# Mutating a minibinder against a TGS domain-containing protein

The target is a TGS domain-containing protein from the PVC group of bacteria, and the sequence used here may be just one domain of it.

Target sequence: MKNSKPSRRTISIPTSDTLLARAFNQSGYLSFLTVGGKENRAWPIRAGTTAWEAAGTIHTDIQKGFIRAEVIGFADLIAAGGETQAKRAGKQRLELKTYVMQDYDVVNFRFNK

The binder has 65 residues and starts as: EEPEEVTLEMSIPLFLLVVRRMQLRGITMRFLFEISPKSPEMILVRMSEETAEKALEILEKLESQ

Predicted complex (target, then binder):
């Protein structure tokens, strides 16, 4: 009989060296990923963007009330097997306003509302 | 009653490409991810079916250039 539980299908996407080469030909833009909520989101920034400026990409209130950025490098997140595991492994860094964002930084901004 | 979400399994570099291209096109990408249990070089990314379709369209266009 019919299952009432939702199901998801998985689609495997093969790796393409051509696509990867084309990605690295785009200059000027980096990304950071926000965590700490129910979903992750990715945000565009220019190379050289500070954590303070990156907070403003999300919302001016985060920038205005900025306390610190809790940062995990993407490689460290992957190696640890997730955000919780990376924090337990001591890979989360606390960064100030002037920290220059690195490509695909995983960030939770702490701020005063 | 049918599932609205799709899980994409892809290499980490390819996922990061998709993230970059979606954002450059102004498409909001909402997702959840976990490391694939089959390989540490692969990522499982859960997203809406609509978002997945846009991601696949981006990849197809890049392949055709």
């Amino acid at each position: 009989m019919k299952n009432s539980k939702p199901s998801r299908r998985t689609i495997s996407i093969p790796t393409s060296d051509t696509l990867l080469a084309r990605a690295f030909n785009q200059s000027g833009y980096l990304s950071f990923l926000t965590v700490g909520g129910k979903e992750n989101r990715a945000w565009p920034i220019r190379a050289g963007t500070t954590a303070w400026e990156a907070a403003g990409t999300i919302h001016t209130d985060i920038q205005k009330g900025f306390i610190r950025a809790e940062v995990i490098g993407f490689a460290d997140l992957i190696a640890a097997g997730g955000e919780t595991q990376a924090k337990r492994a001591g890979k989360q860094r606390l960064e100030l306003k002037t920290y220059v964002m690195q490509d695909y930084d995983v960030v939770n901004f702490r701020f005063n509302k | 009653e049918e599932p609205e979400e799709v899980t994409l399994e892809m290499s980490i570099p390819l996922f990061l490409l998709v993230v970059r291209r979606m954002q450059l096109r102004g498409i909001t990408m909402r997702f959840l991810f976990e490391i694939s249990p089959k390989s540490p070089e692969m990522i499982l990314v859960r997203m809406s079916e609509e978002t997945a379709e846009k991601a696949l369209e981006i990849l197809e266009k890049l392949e055709s250039q």

The site takes in a strand near the target's N-terminus (T10 to I13), the helix after it (L19 to A23), further strands (within Y29 to L33 and N40 to P44), helical residues from F74 to E83, and a loop carrying D103 and Y104.

All structures and outcomes here are computed, not measured: a change in binding means a change in how a structure prediction model scores the interface. Mutations are always in the binder, and each variant is built on, and compared with, the best design so far. At the outset, the model cannot place the binder on the target with confidence.

## Variant 1: P3E + L32I + Q65N

Binder P3 and Q65 lie near the chain ends, and L32 is in the second strand. None has a known target partner. The variant scores about level with the start, its placement remains uncertain, and it is not kept.

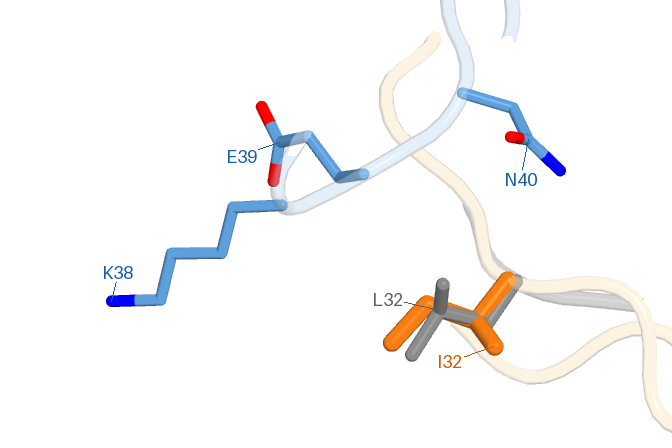
L32I near target K38, E39 and N40, with the old side chain gray, the new one orange and target residues blue. Here and below, any dashes link polar atoms that lie close in one sampled model; the text follows the consensus of the predictions, so the two can differ.

## Variant 2: R46K

Binder R46, in the third strand, has no assignable contacts, and lysine preserves its charge. The mutation is predicted to be harmless, but it yields no reliable docking and is set aside.

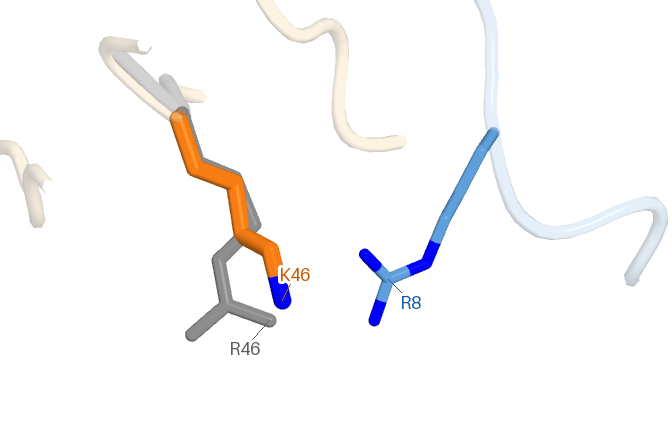
R46K beside target R8.

## Variant 3: L17F + R20K + R46Y

Binder L17 and R20 sit in the first helix and, like R46, have no established partners. The variant ranks lower than the start and is dropped. With neither design reliably placed, contacts cannot explain why.

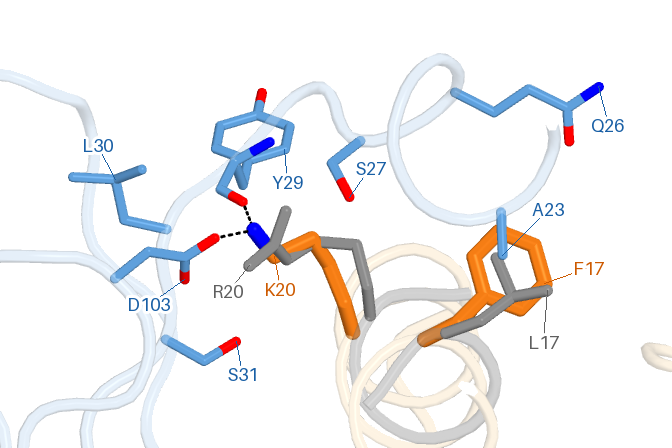
R20K and L17F with target A23, Y29, L30, S31 and D103.

## Variant 4: T7M + T28G + Q65W

These mutations alter binder T7 in the first strand, T28 in a loop and the terminal Q65, all without known contacts. The predicted effect is neutral. The binder's position is still unresolved, and the start is retained.

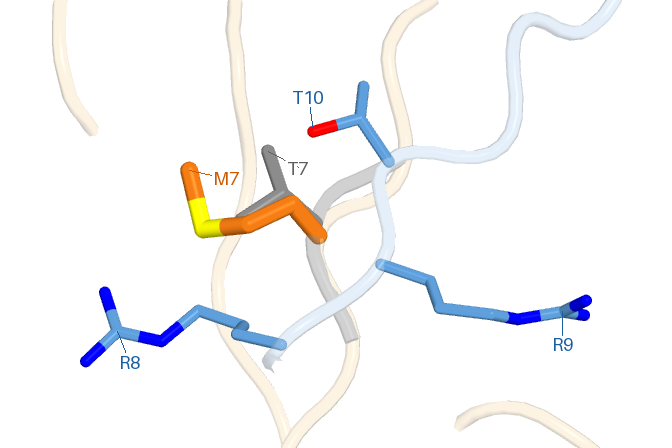
T7M alongside target R8, R9 and T10.

## Variant 5: R20S + E63F

Two charges go, binder R20 in the first helix and E63 in the second, neither with a defined partner. The pair is predicted to be harmful and is discarded. Again, no trustworthy complex shows why.

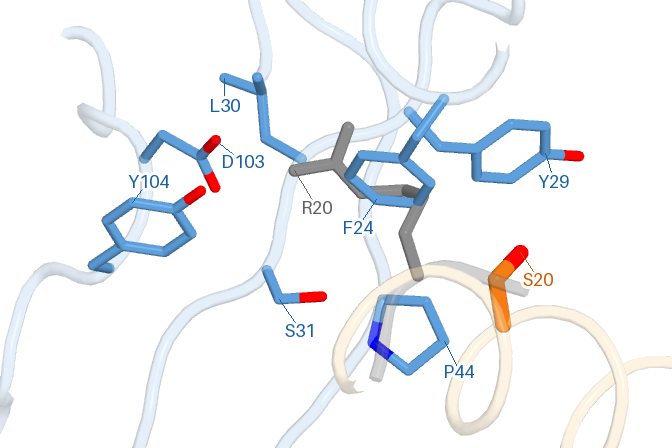
R20S amid target F24, Y29, L30, S31, D103 and Y104.

## Variant 6: E5L + L14F + E63R

Binder E5 is in the first strand, and L14 and E63 are helical; their contacts are unknown. The variant ranks alongside the start and is not kept. Contacts do appear, with binder F14 resting on target I13 and binder R63 grazing target P14, though binder L5 finds no steady partner.

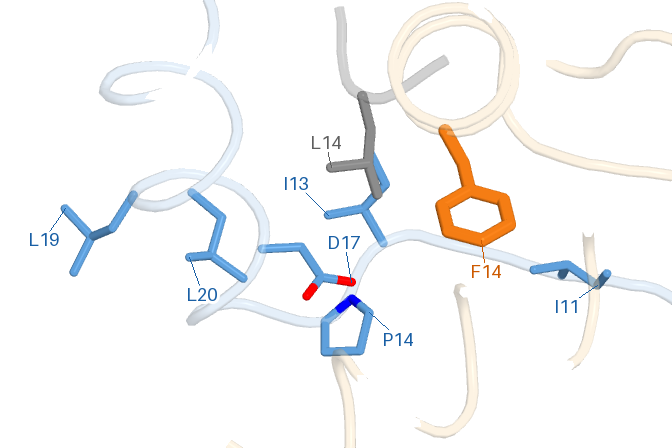
L14F among target I11, I13, P14, L19 and L20.

## Variant 7: P3L

Binder P3, in the N-terminal loop and without a known partner, gives way to a more flexible leucine. The score is essentially unchanged, the docking stays doubtful, and proline remains.

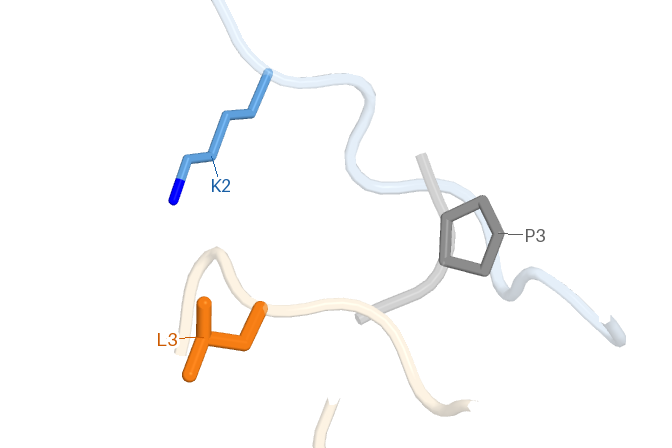
P3L near target K2, with the old binder laid onto the new pose.

## Variant 8: L24V

Binder L24, in the first helix, has no defined contact, and valine is smaller but still nonpolar. The mutation is predicted to be harmless and is not adopted. Without a settled complex, this says little about what the position needs.

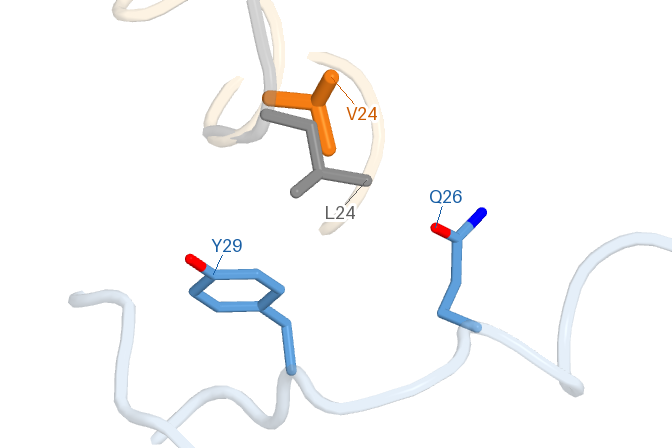
L24V beside target Q26 and Y29.

## Variant 9: L32N

Binder L32, still with no assigned partner, becomes polar. The variant ranks neither higher nor lower. The model remains unsure where the binder sits, so leucine stays.

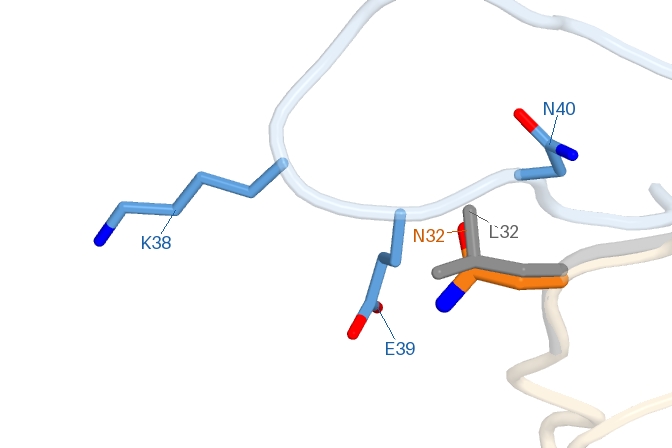
L32N near target K38, E39 and N40.

## Variant 10: Q23N

Binder Q23, in the first helix and without reliable contacts, keeps its amide but loses one methylene. This variant scores far above the start and becomes the best design so far.

The binder now docks with confidence. Its N23 hydrogen-bonds to target S31 and the backbone of target A42, and packs against target W43 and P44. The shorter side chain probably fits this spot better, letting the helix settle onto the target.

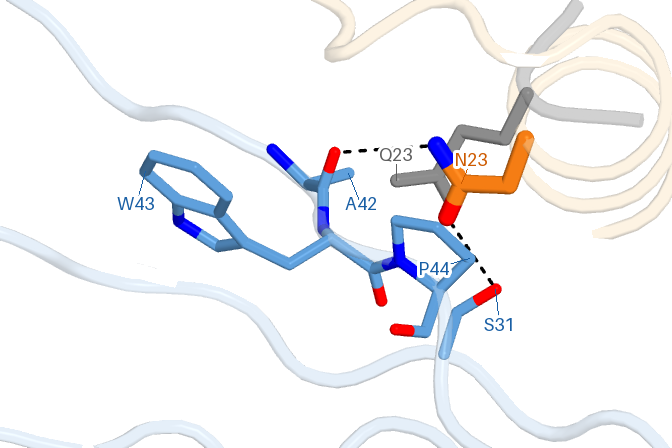
Q23N with target S31, A42, W43 and P44.

## Variant 11: T28D + M29V

Binder T28 lies against target R41 and W43, while binder M29, in the second strand, makes a backbone-to-backbone hydrogen bond with target A42. The predicted effect is positive, and both mutations are carried forward.

Binder D28 forms a salt bridge with target R41. Binder V29 keeps the backbone bond and also packs on target A42. Charge pairing and valine's preference for strands could each contribute, but the variant cannot separate them.

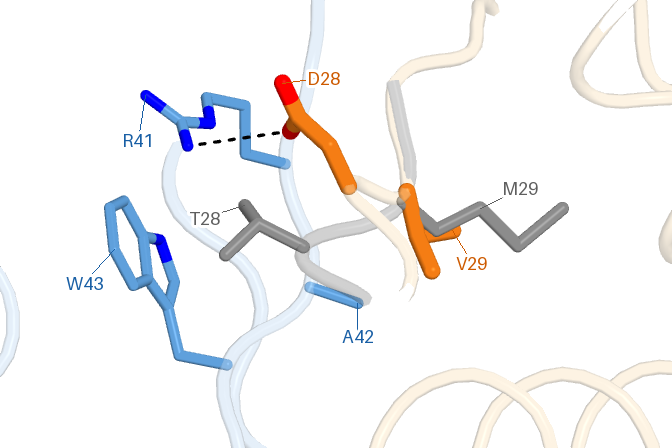
M29V and T28D against target R41, A42 and W43.

## Variant 12: R21Y + E49D

Binder R21, in the first helix, hydrogen-bonds to the backbone of target R22 and A23 and packs on the latter. Binder E49, in the second helix, pairs with target R9. The variant scores about the same as the best design so far and is not kept.

Binder D49 retains the salt bridge, but binder Y21 has no lasting contact. The arginine's bonds may be dispensable, or offset by gains elsewhere, such as binder F15 meeting target F74.

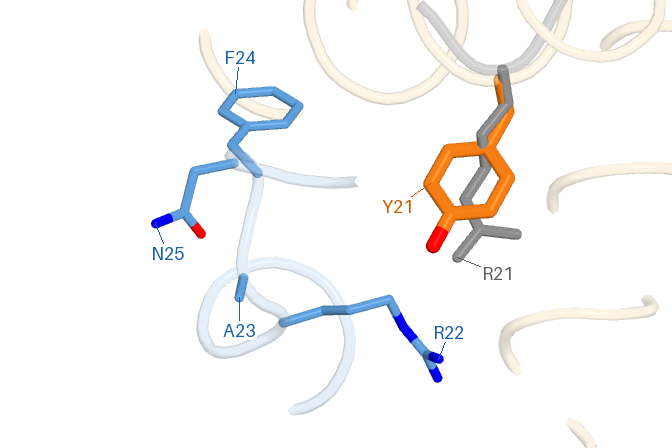
R21Y beside target R22, A23, F24 and N25.

## Variant 13: R20K + L32Q

Binder R20 forms a salt bridge with target D103, hydrogen-bonds to target S31, Y104 and the Y29 backbone, and packs on target Y29 and L30. Binder L32 rests on target E39. The variant ranks lower and is dropped.

Binder K20 keeps the salt bridge and backbone bond but loses the hydrogen bonds to target S31 and Y104. Binder Q32 bonds to the backbone of target K38. Lysine is the likelier cause, since its single amino group cannot reach as many partners as arginine's broad guanidinium.

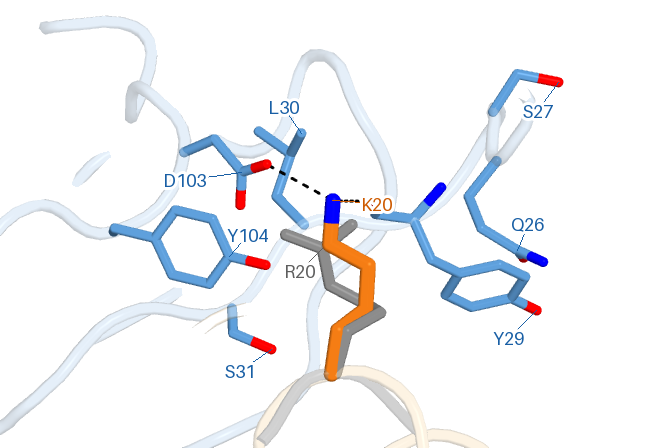
R20K surrounded by target Y29, L30, S31, D103 and Y104.

## Variant 14: P13M + L32Q + F33Y

Binder P13, in the first helix, only brushes target L20. In the second strand, binder L32 packs on target E39 and binder F33 on target L77. Together the mutations are predicted to be helpful, making this the best design so far.

Binder M13 now packs on target L20, and binder Q32 again bonds to the target K38 backbone. Binder Y33 keeps target L77, adds packing on target N40 and E83, and hydrogen-bonds to that glutamate, as its hydroxyl allows. Any of these could help. Since L32Q appears here too, suspicion in the previous variant falls more firmly on R20K.

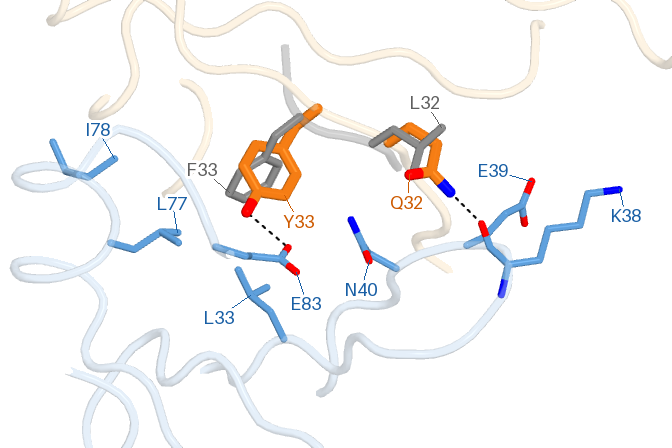
F33Y and L32Q with target K38, E39, N40, L77 and E83.

## Variant 15: L8I + L16V + R20L

Binder L8, in the first strand, packs on target I11. Binder L16, in the first helix, contacts target F74 and Y104, with a backbone hydrogen bond to the latter. Binder R20 holds its polar network around target D103. The predicted effect is strongly negative, and the variant is discarded.

Binder I8 only skims target I11 and I13, and binder V16 keeps its packing but loses the hydrogen bond. Binder L20 lies on target N25, Y29 and L30 with no polar bonds. Losing the arginine is probably costly, though the other mutations may share the blame.

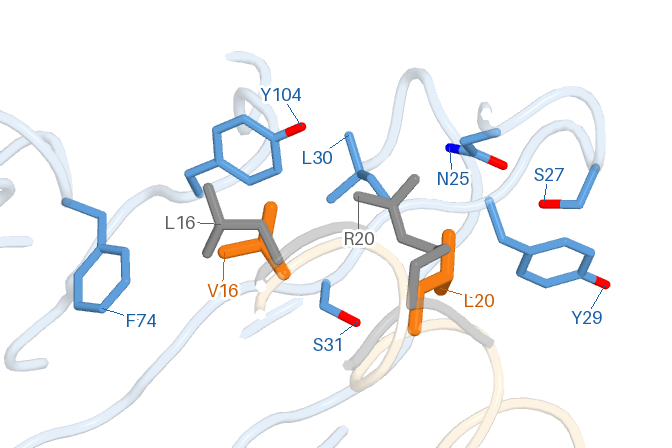
R20L and L16V near target Y29, L30, S31, F74 and Y104.

## Variant 16: E9D + I12T + N23L

Binder E9 pairs its backbone with target I11 and I13 and hydrogen-bonds to target S12. Binder I12 packs on target F74 and I78. Binder N23 bonds to target S31 and A42 and packs on target A42, W43 and P44. The variant scores above the best design so far and replaces it.

Binder D9 keeps the backbone pairing but loses the serine bond, and binder T12 keeps both packing partners. Binder L23 retains the packing without the hydrogen bonds. Leucine and asparagine both branch one carbon earlier than glutamine, so shape may matter more than polarity here. The contacts do not clearly explain the gain, and no single mutation can be credited.

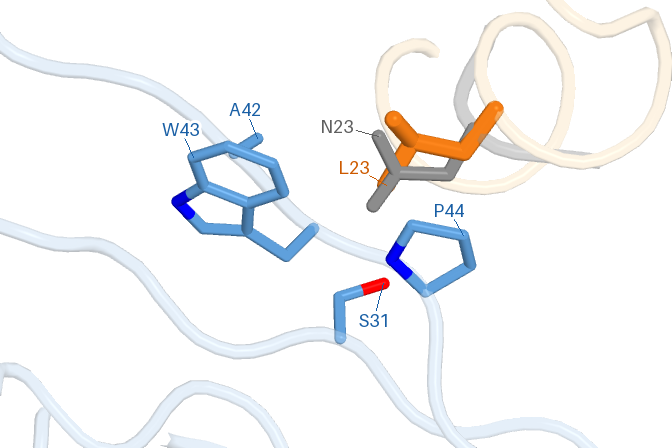
N23L against target S31, A42, W43 and P44.

## Variant 17: R20L + V29W

Binder R20 links target Y29, L30, S31, D103 and Y104, while binder V29 packs on target A42 and pairs with its backbone. The variant ranks far lower and is not kept.

The model can no longer dock the binder reliably. Leucine cannot supply the arginine's polar bonds, and a bulky tryptophan may crowd the strand pairing; either or both could be responsible.

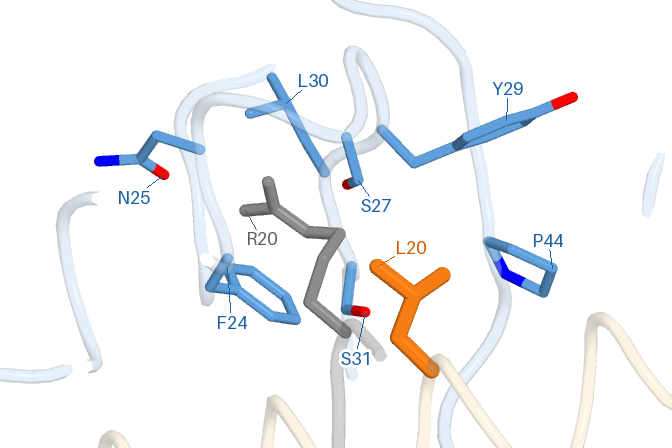
R20L with target F24, N25, Y29, L30 and S31.

## Variant 18: L24Q

Binder L24 packs against target Y29. Glutamine here is predicted to be very harmful, so leucine stays.

Binder Q24 makes only a glancing contact with target S27. One helical turn away, binder R20 loses its packing on target Y29 and L30 and its bond to target S31. A nonpolar side chain on the tyrosine therefore seems to support the arginine too. Valine's earlier neutral result is compatible with this, since it is nonpolar and was tried before the binder had a settled position.

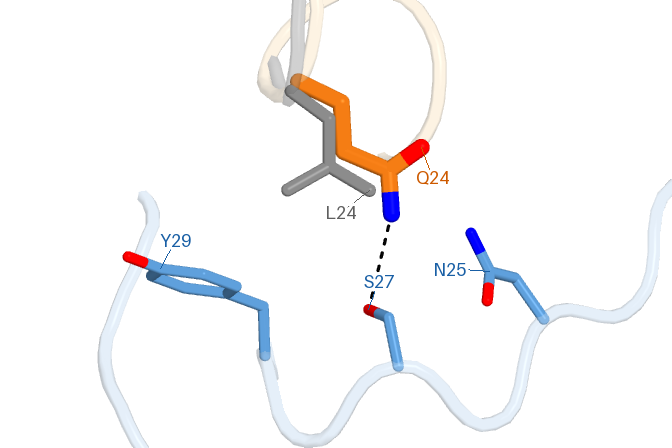
L24Q beside target N25, S27 and Y29.

## Variant 19: R20K + Y33V + L62I

Binder R20 has its full network, and binder Y33 packs on target N40 and L77 and bonds to target E83. Binder L62, in the second helix, packs on target L19, R22 and A23, with a backbone hydrogen bond to that arginine. The variant scores below the best design so far and is dropped.

Binder K20 retains only the salt bridge to target D103 and the bond to the target Y29 backbone. Binder V33 touches target F74 in place of the tyrosine's partners, and binder I62 keeps its packing but loses the hydrogen bond. Each loss may contribute.

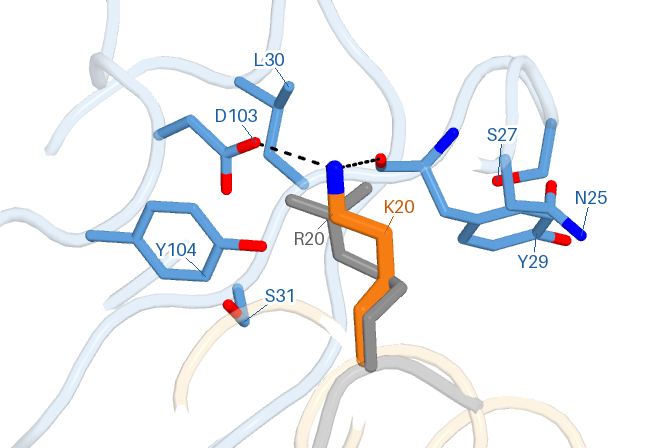
R20K among target Y29, L30, S31, D103 and Y104.

## The overall best design

Variant 16 is the best overall, ranking far higher than the start with a confidently predicted interface. Relative to the start, it carries E9D + I12T + P13M + Q23L + T28D + M29V + L32Q + F33Y.

Final sequence: EEPEEVTLDMSTMLFLLVVRRMLLRGIDVRFQYEISPKSPEMILVRMSEETAEKALEILEKLESQ

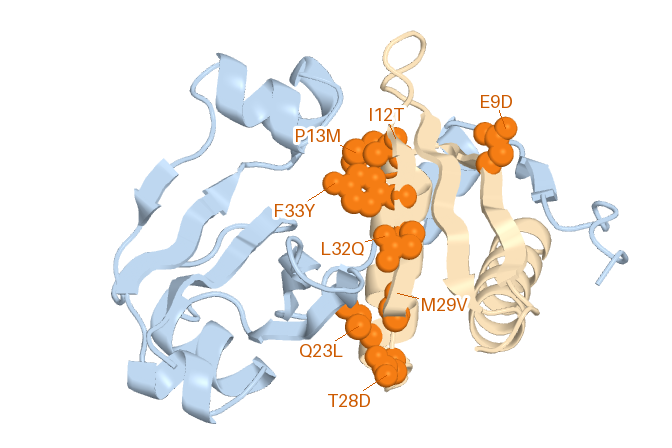
The whole final complex, with the target pale blue, the binder pale orange and side chains that differ from the start as orange spheres.

## What this target wants from a binder

The predictions favor a binder that pairs strands with the target in two places and lays a helix against it. Binder T7 and D9 make backbone bonds along target R9 to I13, while binder V29 and F31 pair with target A42 and N40.

On the first helix, they favor arginine at binder position 20, reaching target Y29, S31, D103 and Y104. Every variant replacing it ranks lower, even with lysine, although each also carries other mutations. Position 23 appears to need a compact, branched side chain, asparagine or leucine, against target A42, W43 and P44. Position 24 favors a nonpolar one, here leucine, on target Y29.

With less certainty, because they arrive alongside other mutations, the predictions favor aspartate at binder position 28 opposite target R41, valine at 29, and tyrosine at 33 beside target L77 and E83. Nonpolar packing completes the modelled interface: binder L16 on target F74 and Y104, binder I35 on target L77 and I78, and binder L62 on target L19 and A23.

The predictions argue against replacing binder R20, against glutamine at 23 or 24 and, more tentatively, against tryptophan at 29 or valine at 33.